Scientist: Let's start with the molecules. The target is a rhodanese-like domain-containing protein from Spirosomataceae, and its sequence is: MTNSLRIWAVLGLLTLSWACAQRHSSDGTQQASLLPVIDTTGSDLDAAQAQEFIAAHPNAVILDVRTPDEFRAGHIRQATNINLYDSHFANQLATLDRGKTYVVHCAAGLPNGRSRKAIALMDSLGFKQTHHLNGGFSAWQQAGQPVVKQP
The starting binder, a 90-residue helical minibinder, is: SDEEEIKAMYARMMRLLKNNKEYRELAKYLIKSGLALDIADELESVLKEKGIKTFRDVRKEFRRILNEQLKKNPELRKLYDKTKEKLKQQ

Predicted starting complex, target first:
């Protein structure tokens, strides 16, 4: 129920992006400098870096914190799915080996998105090495990286 | 009032879901990709952080987040623009 309502709100707000033809004085535009994706943190990986990292570290765990429906629709091969929205999410994380390396992702990799929340909790639980897939599963697909739908 | 605007928004959404295949494709993509939920999380966090209380300001923040995603995601841009073009024809 709550996730469905949140999805409807996003879809509804989307309809307003075309509905009003607003003519406004815009402020003086500014710098749209290049994307500041460089130099964010040493633990962030873009899709190509994540693919190379996973290939070079076969013991690393790919942790997909999206919902089961999202995971079933397509995911990174060998990923472990633990739904961030599950009320038992922290308990499920507690069952994982904190000494392993993790590559953690959600769908979009936004600054306040599911994968960032998951990493913050994992850090507080003593996980030793976590990496964020920048741009999430969306970026992985856009880069043409492998996707599976296996049961 | 904000309540009336929100109601009209949902009515428009339901009409587009029924009548506009490009909007349905865009909606399916947002749901299956997980972008809809991630955008919802981002918007909710920003609304709390900035103390936003009016629907006008909610719409402003949503537009900013949407525009950032459109810049970074060519598939989303493509589906968004197809829908926009169809709405202009009507």
């Amino acid at each position: 129920m709550t996730n469905s309502l949140r999805i409807w709100a996003v879809l509804g707000l989307l309809t307003l992006s075309w509905a009003c033809a607003q003519r406004h004085s815009s402020d003086g535009t500014q710098q749209a400098s290049l994307l500041p994706v460089i130099d964010t943190t040493g633990s962030d990986l873009d899709a190509a870096q994540a693919q190379e990292f996973i290939a070079a570290h076969p013991n690393a765990v790919i942790l997909d914190v999206r919902t089961p429906d999202e995971f079933r629709a397509g995911h990174i091969r060998q990923a472990t799915n633990i739904n961030l929205y599950d009320s038992h999410f922290a308990n499920q994380l507690a069952t994982l080996d904190r000494g392993k390396t993790y590559v953690v992702h959600c769908a979009a990799g936004l600054p306040n998105g599911r994968s960032r929340k998951a990493i913050a909790l994992m850090d507080s639980l003593g996980f030793k090495q976590t990496h964020h897939l920048n741009g999430g599963f969306s970026a992985w697909q856009q880069a043409g990286q492998p996707v599976v739908k296996q049961p | 009032s904000d309540e009336e605007e929100i109601k009209a928004m949902y009515a428009r959404m339901m009409r587009l879901l029924k009548n506009n295949k490009e909007y349905r494709e865009l909606a399916k993509y947002l749901i299956k990709s997980g972008l809809a939920l991630d955008i919802a999380d981002e918007l909710e966090s920003v609304l709390k952080e900035k103390g936003i209380k009016t629907f006008r300001d909610v719409r402003k923040e949503f537009r900013r987040i949407l525009n950032e995603q459109l810049k970074k995601n060519p598939e989303l841009r493509k589906l968004y623009d197809k829908t926009k073009e169809k709405l202009k024809q009507q």
How does it sit?

Colleague: In the model, the binder wraps around the target's first helix. Binder residues M9, M13, Y23, L26, F55 and F62 pack along target residues W8 to L16, while Y80 and L87 cover target W18. Binder helix 3 reaches the other side. There D38 forms a salt bridge with target R114 and hydrogen-bonds to the backbone of target A107 and A108, while D41 and E44 pair with target R6. All of this, structures and outcomes alike, is a likely but unverified computed prediction, not a measurement.

Scientist: First, G34A+L35P. In the binder, G34 sits in the loop before helix 3, its backbone hydrogen-bonding to target E70 and R114; L35 opens that helix against target A108. Is the variant worse at binding than the incumbent?

Colleague: Yes, it's predicted to be worse, so the start remains the incumbent. The model finds no reliable placement for the pair, so there are no new contacts to read. Proline's rigidity may disturb the turn into helix 3, but the two mutations can't be separated.

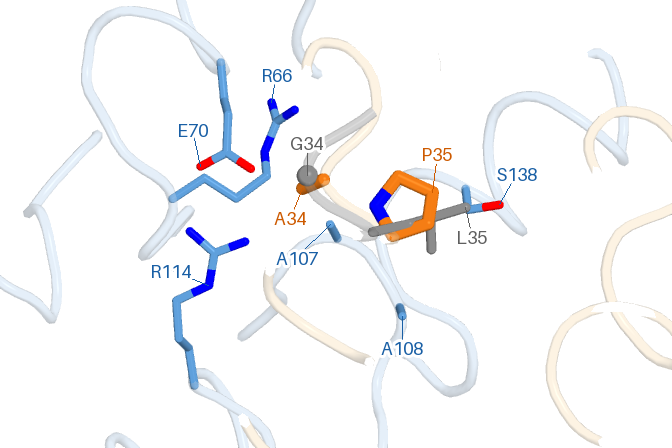
Close-up of G34A and L35P laid onto the earlier pose, old side chains gray, new ones orange, and target residues including E70, A108 and R114 blue. Dashes in these pictures mark polar contacts in a single prediction; the description keeps to bonds found in a majority of the models.

Scientist: Next, L26F+D41F. Binder L26, on helix 2, packs against target L14 and W18. Binder D41, on helix 3, has a salt bridge with target R6 and a hydrogen bond to target Y85. True or false: relative to the incumbent, this would favor binding.

Colleague: False; it's expected to disfavor binding, and the incumbent stays. No trustworthy pose emerges. Phenylalanine at 41 can't offer the negative charge that R6 pairs with, which may matter, though L26F is mixed in.

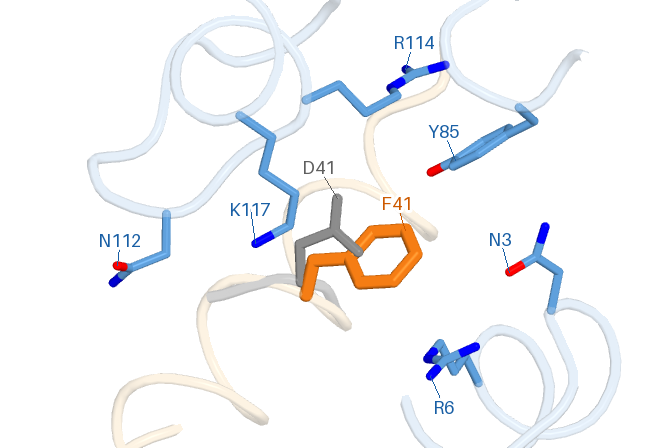
Close-up of D41F, with target residues including R6, Y85 and R114.

Scientist: A40R now. Binder A40, on helix 3, is a small residue resting on target R6. Summarise the binding consequence.

Colleague: Reduced binding, by prediction; A40 is kept. The new arginine touches target L5, R6 and V10 and hydrogen-bonds to target Y85, yet binder D41 loses its salt bridge with R6. Placing a second positive charge beside R6 probably costs more than the added contacts return.

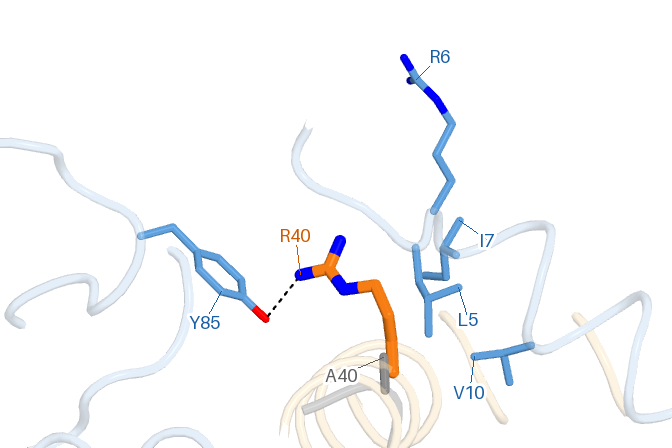
Close-up of A40R, with target residues L5, R6, I7, V10 and Y85.

Scientist: Then L37N. Binder L37, also on helix 3, packs against target N3, I7 and Y85. Is the variant worse than the incumbent?

Colleague: No, it's predicted to be far better, and it becomes the incumbent. N37 gives up N3 and I7 but keeps Y85 and hydrogen-bonds to target E70. A polar amide likely suits that charged neighbor better than leucine does. Elsewhere, the backbone of binder S33 now hydrogen-bonds to target R66, and binder N73 to target Q142.

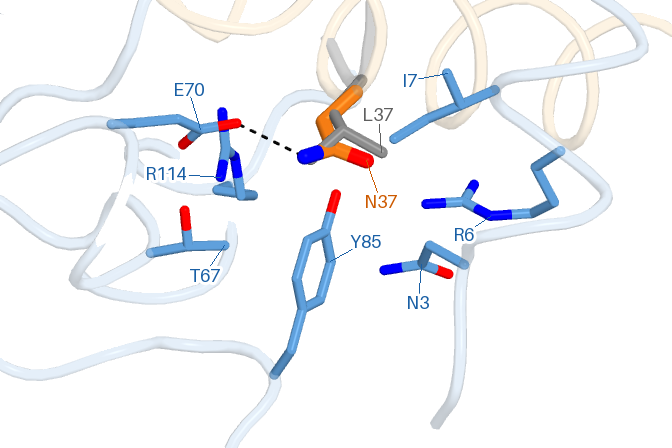
Close-up of L37N, with target residues including I7, E70 and Y85.

Scientist: On that new incumbent, D38L+F55N. Binder D38 holds target R114 and the A107–A108 backbone; binder F55, on helix 4, packs on target L13 and L16. True or false: this would favor binding.

Colleague: False; the model expects much weaker binding, so neither mutation is kept. The predicted pose can't be relied on. Leucine loses the charge facing R114, and asparagine puts a polar group against leucines. Either could hurt, and the pair doesn't say which does.

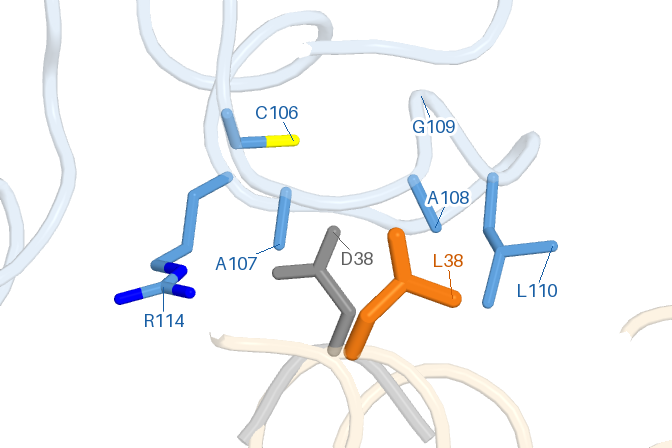
Close-up of D38L laid onto the earlier pose, with target residues including A107, A108 and R114.

Scientist: N73D+K84R. Binder N73, in the loop before helix 5, hydrogen-bonds to target Q142 and packs on it. Binder K84, on helix 5, lies against target W18. What is the binding consequence?

Colleague: Enhanced binding, by prediction, so both mutations are carried forward. D73 now hydrogen-bonds to target S138 instead, R84 still covers W18, and binder Y23 adds contact with target L14. These changes are modest and don't clearly explain the gain, nor can it be assigned to one mutation.

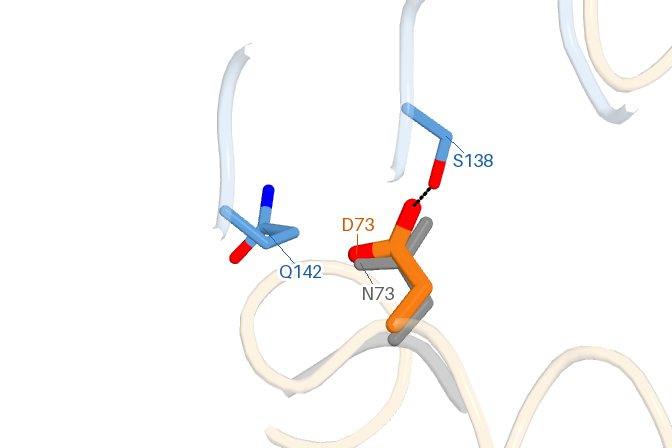
Close-up of N73D, with target residues S138 and Q142.

Scientist: G34M+Y80K. The backbone of binder G34 hydrogen-bonds to target R114. Binder Y80, on helix 5, packs on target L14, S17 and W18 and hydrogen-bonds to S17. Is this variant worse than the incumbent?

Colleague: Yes, far worse by prediction, and the incumbent stands. The modelled pose is too uncertain to yield contacts. Lysine lacks the aromatic ring that lies against W18, and methionine is much bulkier than glycine; both are plausible causes, neither isolated.

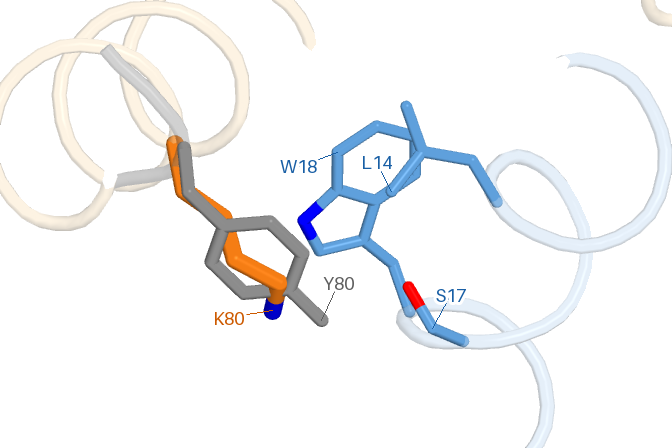
Close-up of Y80K laid onto the earlier pose, with target residues L14, S17 and W18.

Scientist: D38T+D41E. Binder D38 still bridges to target R114, and binder D41 to target R6 with a hydrogen bond to target Y85. True or false: this would favor binding.

Colleague: False; a large loss is predicted, and both aspartates stay. Again there's no dependable pose. Threonine has no charge to offer R114, whereas glutamate keeps the charge at 41 on a longer side chain. That makes D38T the easier suspect, but it's only an inference.

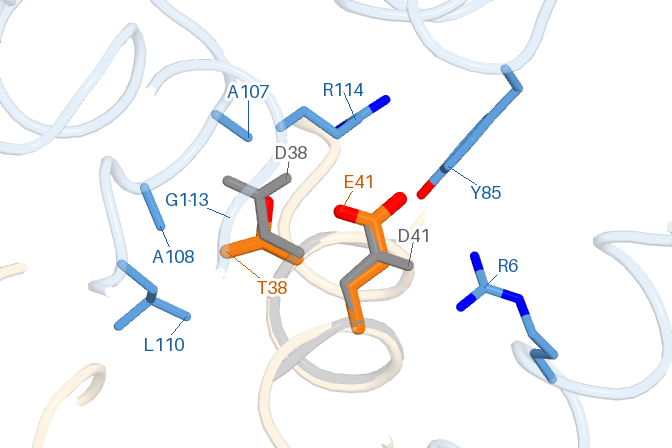
Close-up of D38T and D41E laid onto the earlier pose, with target residues including R6, Y85 and R114.

Scientist: D38Y, by itself, at the same aspartate with its R114 salt bridge and A107–A108 backbone bonds. Summarise the consequence.

Colleague: Strongly reduced binding, by prediction; D38 remains. The binder shifts, and Y38 makes no lasting contact with the target. The backbone bonds from binder S33 to target R66 and from binder G34 to target R114 go too. Binder R63 gains target S17, which evidently doesn't compensate. Tyrosine is larger and uncharged, so it probably can't take over the aspartate's role.

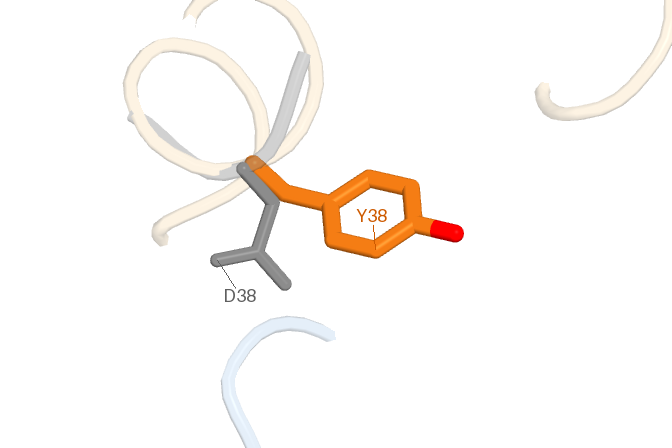
Close-up of D38Y with the old binder laid onto the new pose; no target residue is near enough to be drawn.

Scientist: D38P+L87R. Besides D38, this changes binder L87, on helix 5, which packs on target W18. Is it worse than the incumbent?

Colleague: Yes, much worse by prediction, so neither is adopted. The model doesn't settle on a believable arrangement. Proline, like the other replacements at 38, lacks the negative charge for R114. L87R also swaps a greasy contact for a charged one, so its share is unknown.

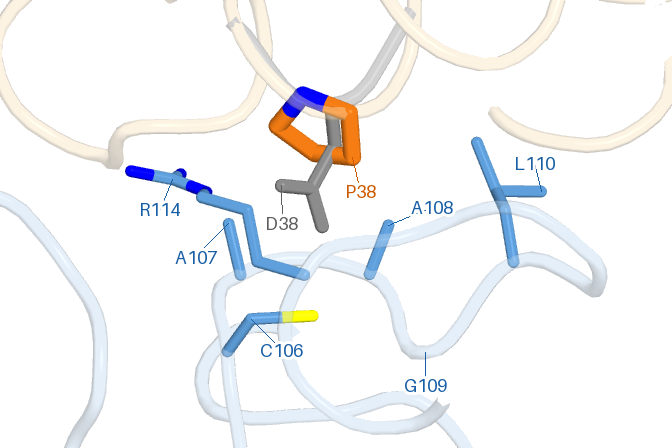
Close-up of D38P laid onto the earlier pose, with target residues including A107, A108 and R114.

Scientist: M14K+L35Y. Binder M14, on helix 1, touches target W8; binder L35 packs on target A107 and A108. True or false: this would favor binding.

Colleague: False; binding is predicted to be essentially unaffected, and the incumbent is retained. K14 has no stable target contact and Y35 keeps only A108. Meanwhile binder R63 reaches target S17 and D73 reaches target Q142, though Y23 loses L14. Small gains and losses may cancel.

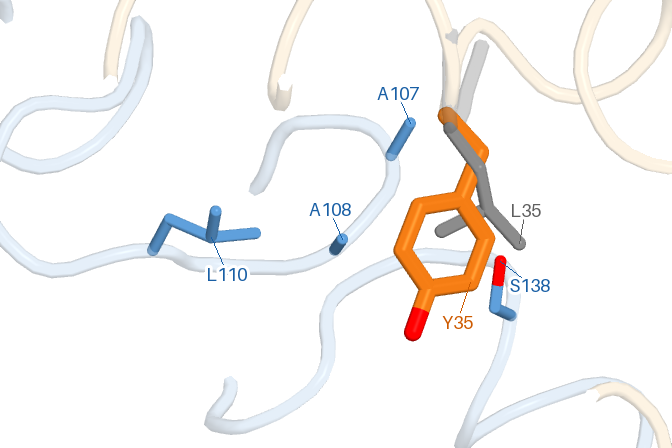
Close-up of L35Y, with target residues A107, A108, L110 and S138.

Scientist: D38N+F55L. Asparagine is close to aspartate in size. D38 has its R114 and A107–A108 contacts, and binder F55 packs on target L13 and L16. What's the consequence?

Colleague: Greatly reduced binding, by prediction; both original residues stay. No firm pose is available. Since N38 is similar in size but uncharged, losing the charge opposite R114 is a reasonable explanation. The smaller L55 could contribute as well.

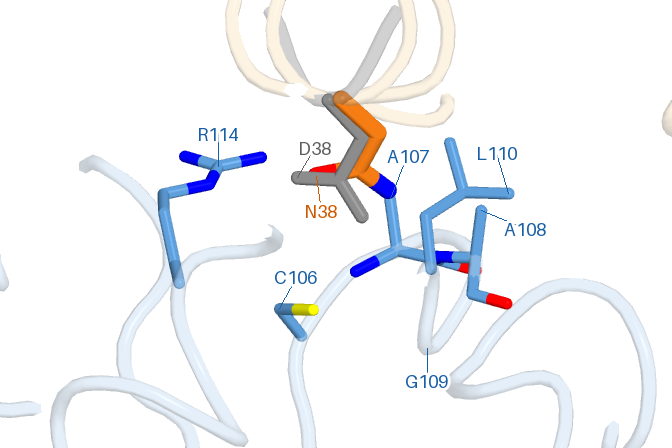
Close-up of D38N laid onto the earlier pose, with target residues including A107, A108 and R114.

Scientist: A27V+G34H. Binder A27, on helix 2, packs on target L11, and the backbone of G34 hydrogen-bonds to target R114. Is this worse than the incumbent?

Colleague: Yes, far worse by prediction, and the incumbent holds. V27 still meets L11, but H34 has no steady contact and the binder moves. Contacts from binder I31 to target I7 and from S33 to target R66 disappear. A bulky side chain in place of glycine may force the shift, though A27V isn't ruled out.

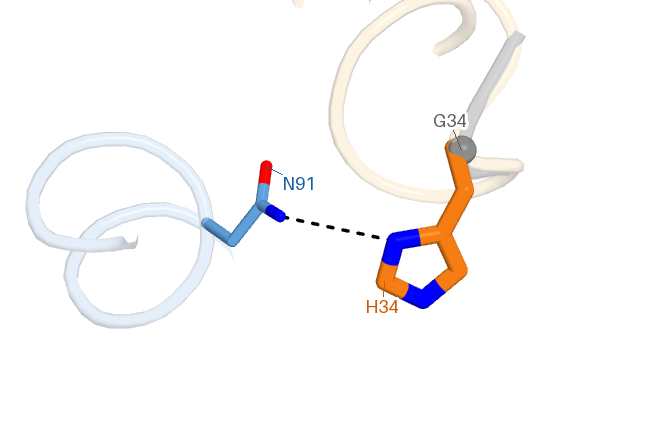
Close-up of G34H with the old binder laid onto the new pose, with target residue N91.

Scientist: I31F+N37D. Binder I31, on helix 2, packs on target I7. Binder N37 hydrogen-bonds to target E70 and packs on target Y85. True or false: this would favor binding.

Colleague: False; it's expected to disfavor binding strongly, so N37 and I31 are kept. The pose isn't reliable. Aspartate would set a negative charge near negative E70, a likely penalty, but the larger F31 may also play a part.

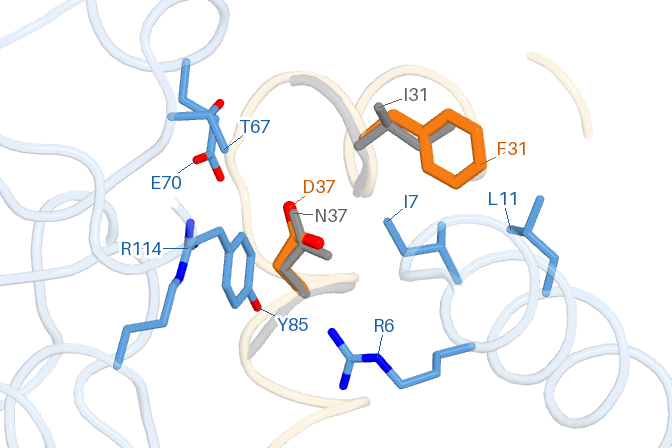
Close-up of N37D and I31F, with target residues including I7, E70 and Y85.

Scientist: S33M+P74K. The backbone of binder S33, at the end of helix 2, hydrogen-bonds to target R66. Binder P74, starting helix 5, packs on target Q142. Summarise the effect.

Colleague: Enhanced binding, by prediction, and both mutations join the incumbent. M33 keeps the backbone bond and adds packing on target F137, S138 and Q141. The backbone of K74 bonds to Q142, and binder R63 and D73 reach target S17 and Q142. Methionine's longer, greasy side chain probably helps by covering F137, but the pair shares the credit.

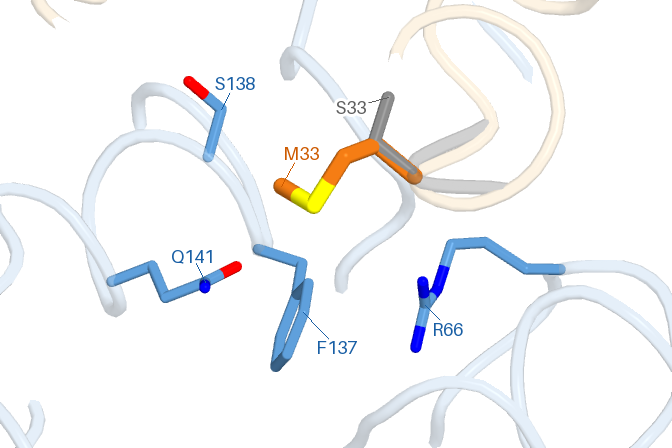
Close-up of S33M, with target residues R66, F137, S138 and Q141.

Scientist: F62L+E75K. Binder F62, on helix 4, packs on target V10, L13 and L14, while binder E75, on helix 5, only grazes target Q142. Is this worse than the incumbent?

Colleague: Yes, it's predicted to be worse, and F62 and E75 stay. L62 keeps only L13, and K75 grazes Q142 just as before. The smaller side chain likely fills the greasy groove less well, though E75K isn't excluded.

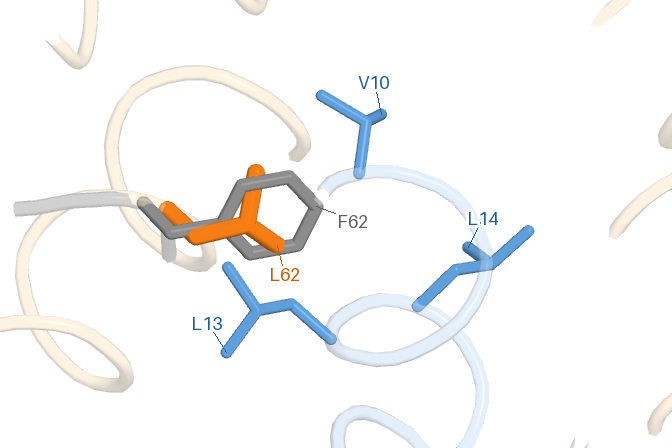
Close-up of F62L, with target residues V10, L13 and L14.

Scientist: L26F on its own. Binder L26 packs on target L14 and W18. True or false: this would favor binding.

Colleague: False; binding is predicted to be about the same, and L26 is retained. F26 touches the same two residues, so either greasy side chain seems to serve. That makes D41F the likelier cause of the earlier loss with L26F, although the backgrounds differ.

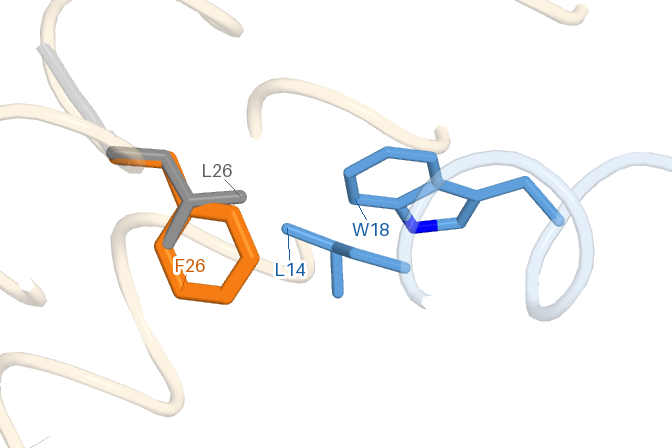
Close-up of L26F, with target residues L14 and W18.

Scientist: Where does that leave the overall best?

Colleague: It's the incumbent carrying S33M, L37N, N73D, P74K and K84R, predicted to bind far better than the start. Its sequence is: SDEEEIKAMYARMMRLLKNNKEYRELAKYLIKMGLANDIADELESVLKEKGIKTFRDVRKEFRRILNEQLKKDKELRKLYDKTREKLKQQ

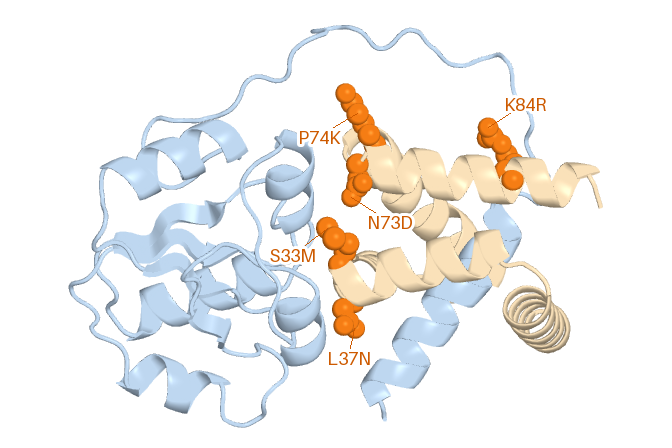
The whole final complex, target pale blue and binder pale orange, with side chains changed from the start as orange spheres.

Scientist: So what does this target want from a binder?

Colleague: The predictions favor a greasy surface around the target's first helix, with an aromatic at binder 62 and probably at 80, beside W18. Position 26 accepts leucine or phenylalanine. On helix 3, they favor aspartate at 38: all five replacements are modelled as far worse, and D38Y shows this alone. Keep aspartate at 41 for R6, with some doubt because its changes came in pairs, and a small residue at 40, where another positive charge crowds R6.

Scientist: And the remaining positions?

Colleague: Asparagine at 37 has the clearest support among the gains, since L37N was tried alone; aspartate there looks risky near E70. Glycine at 34 seems best left alone, though each replacement came with another mutation. Methionine at 33 with lysine at 74, and aspartate at 73 with arginine at 84, are favored as pairs. Above all, avoid giving up the charge facing R114 or placing polar groups against the greasy helix.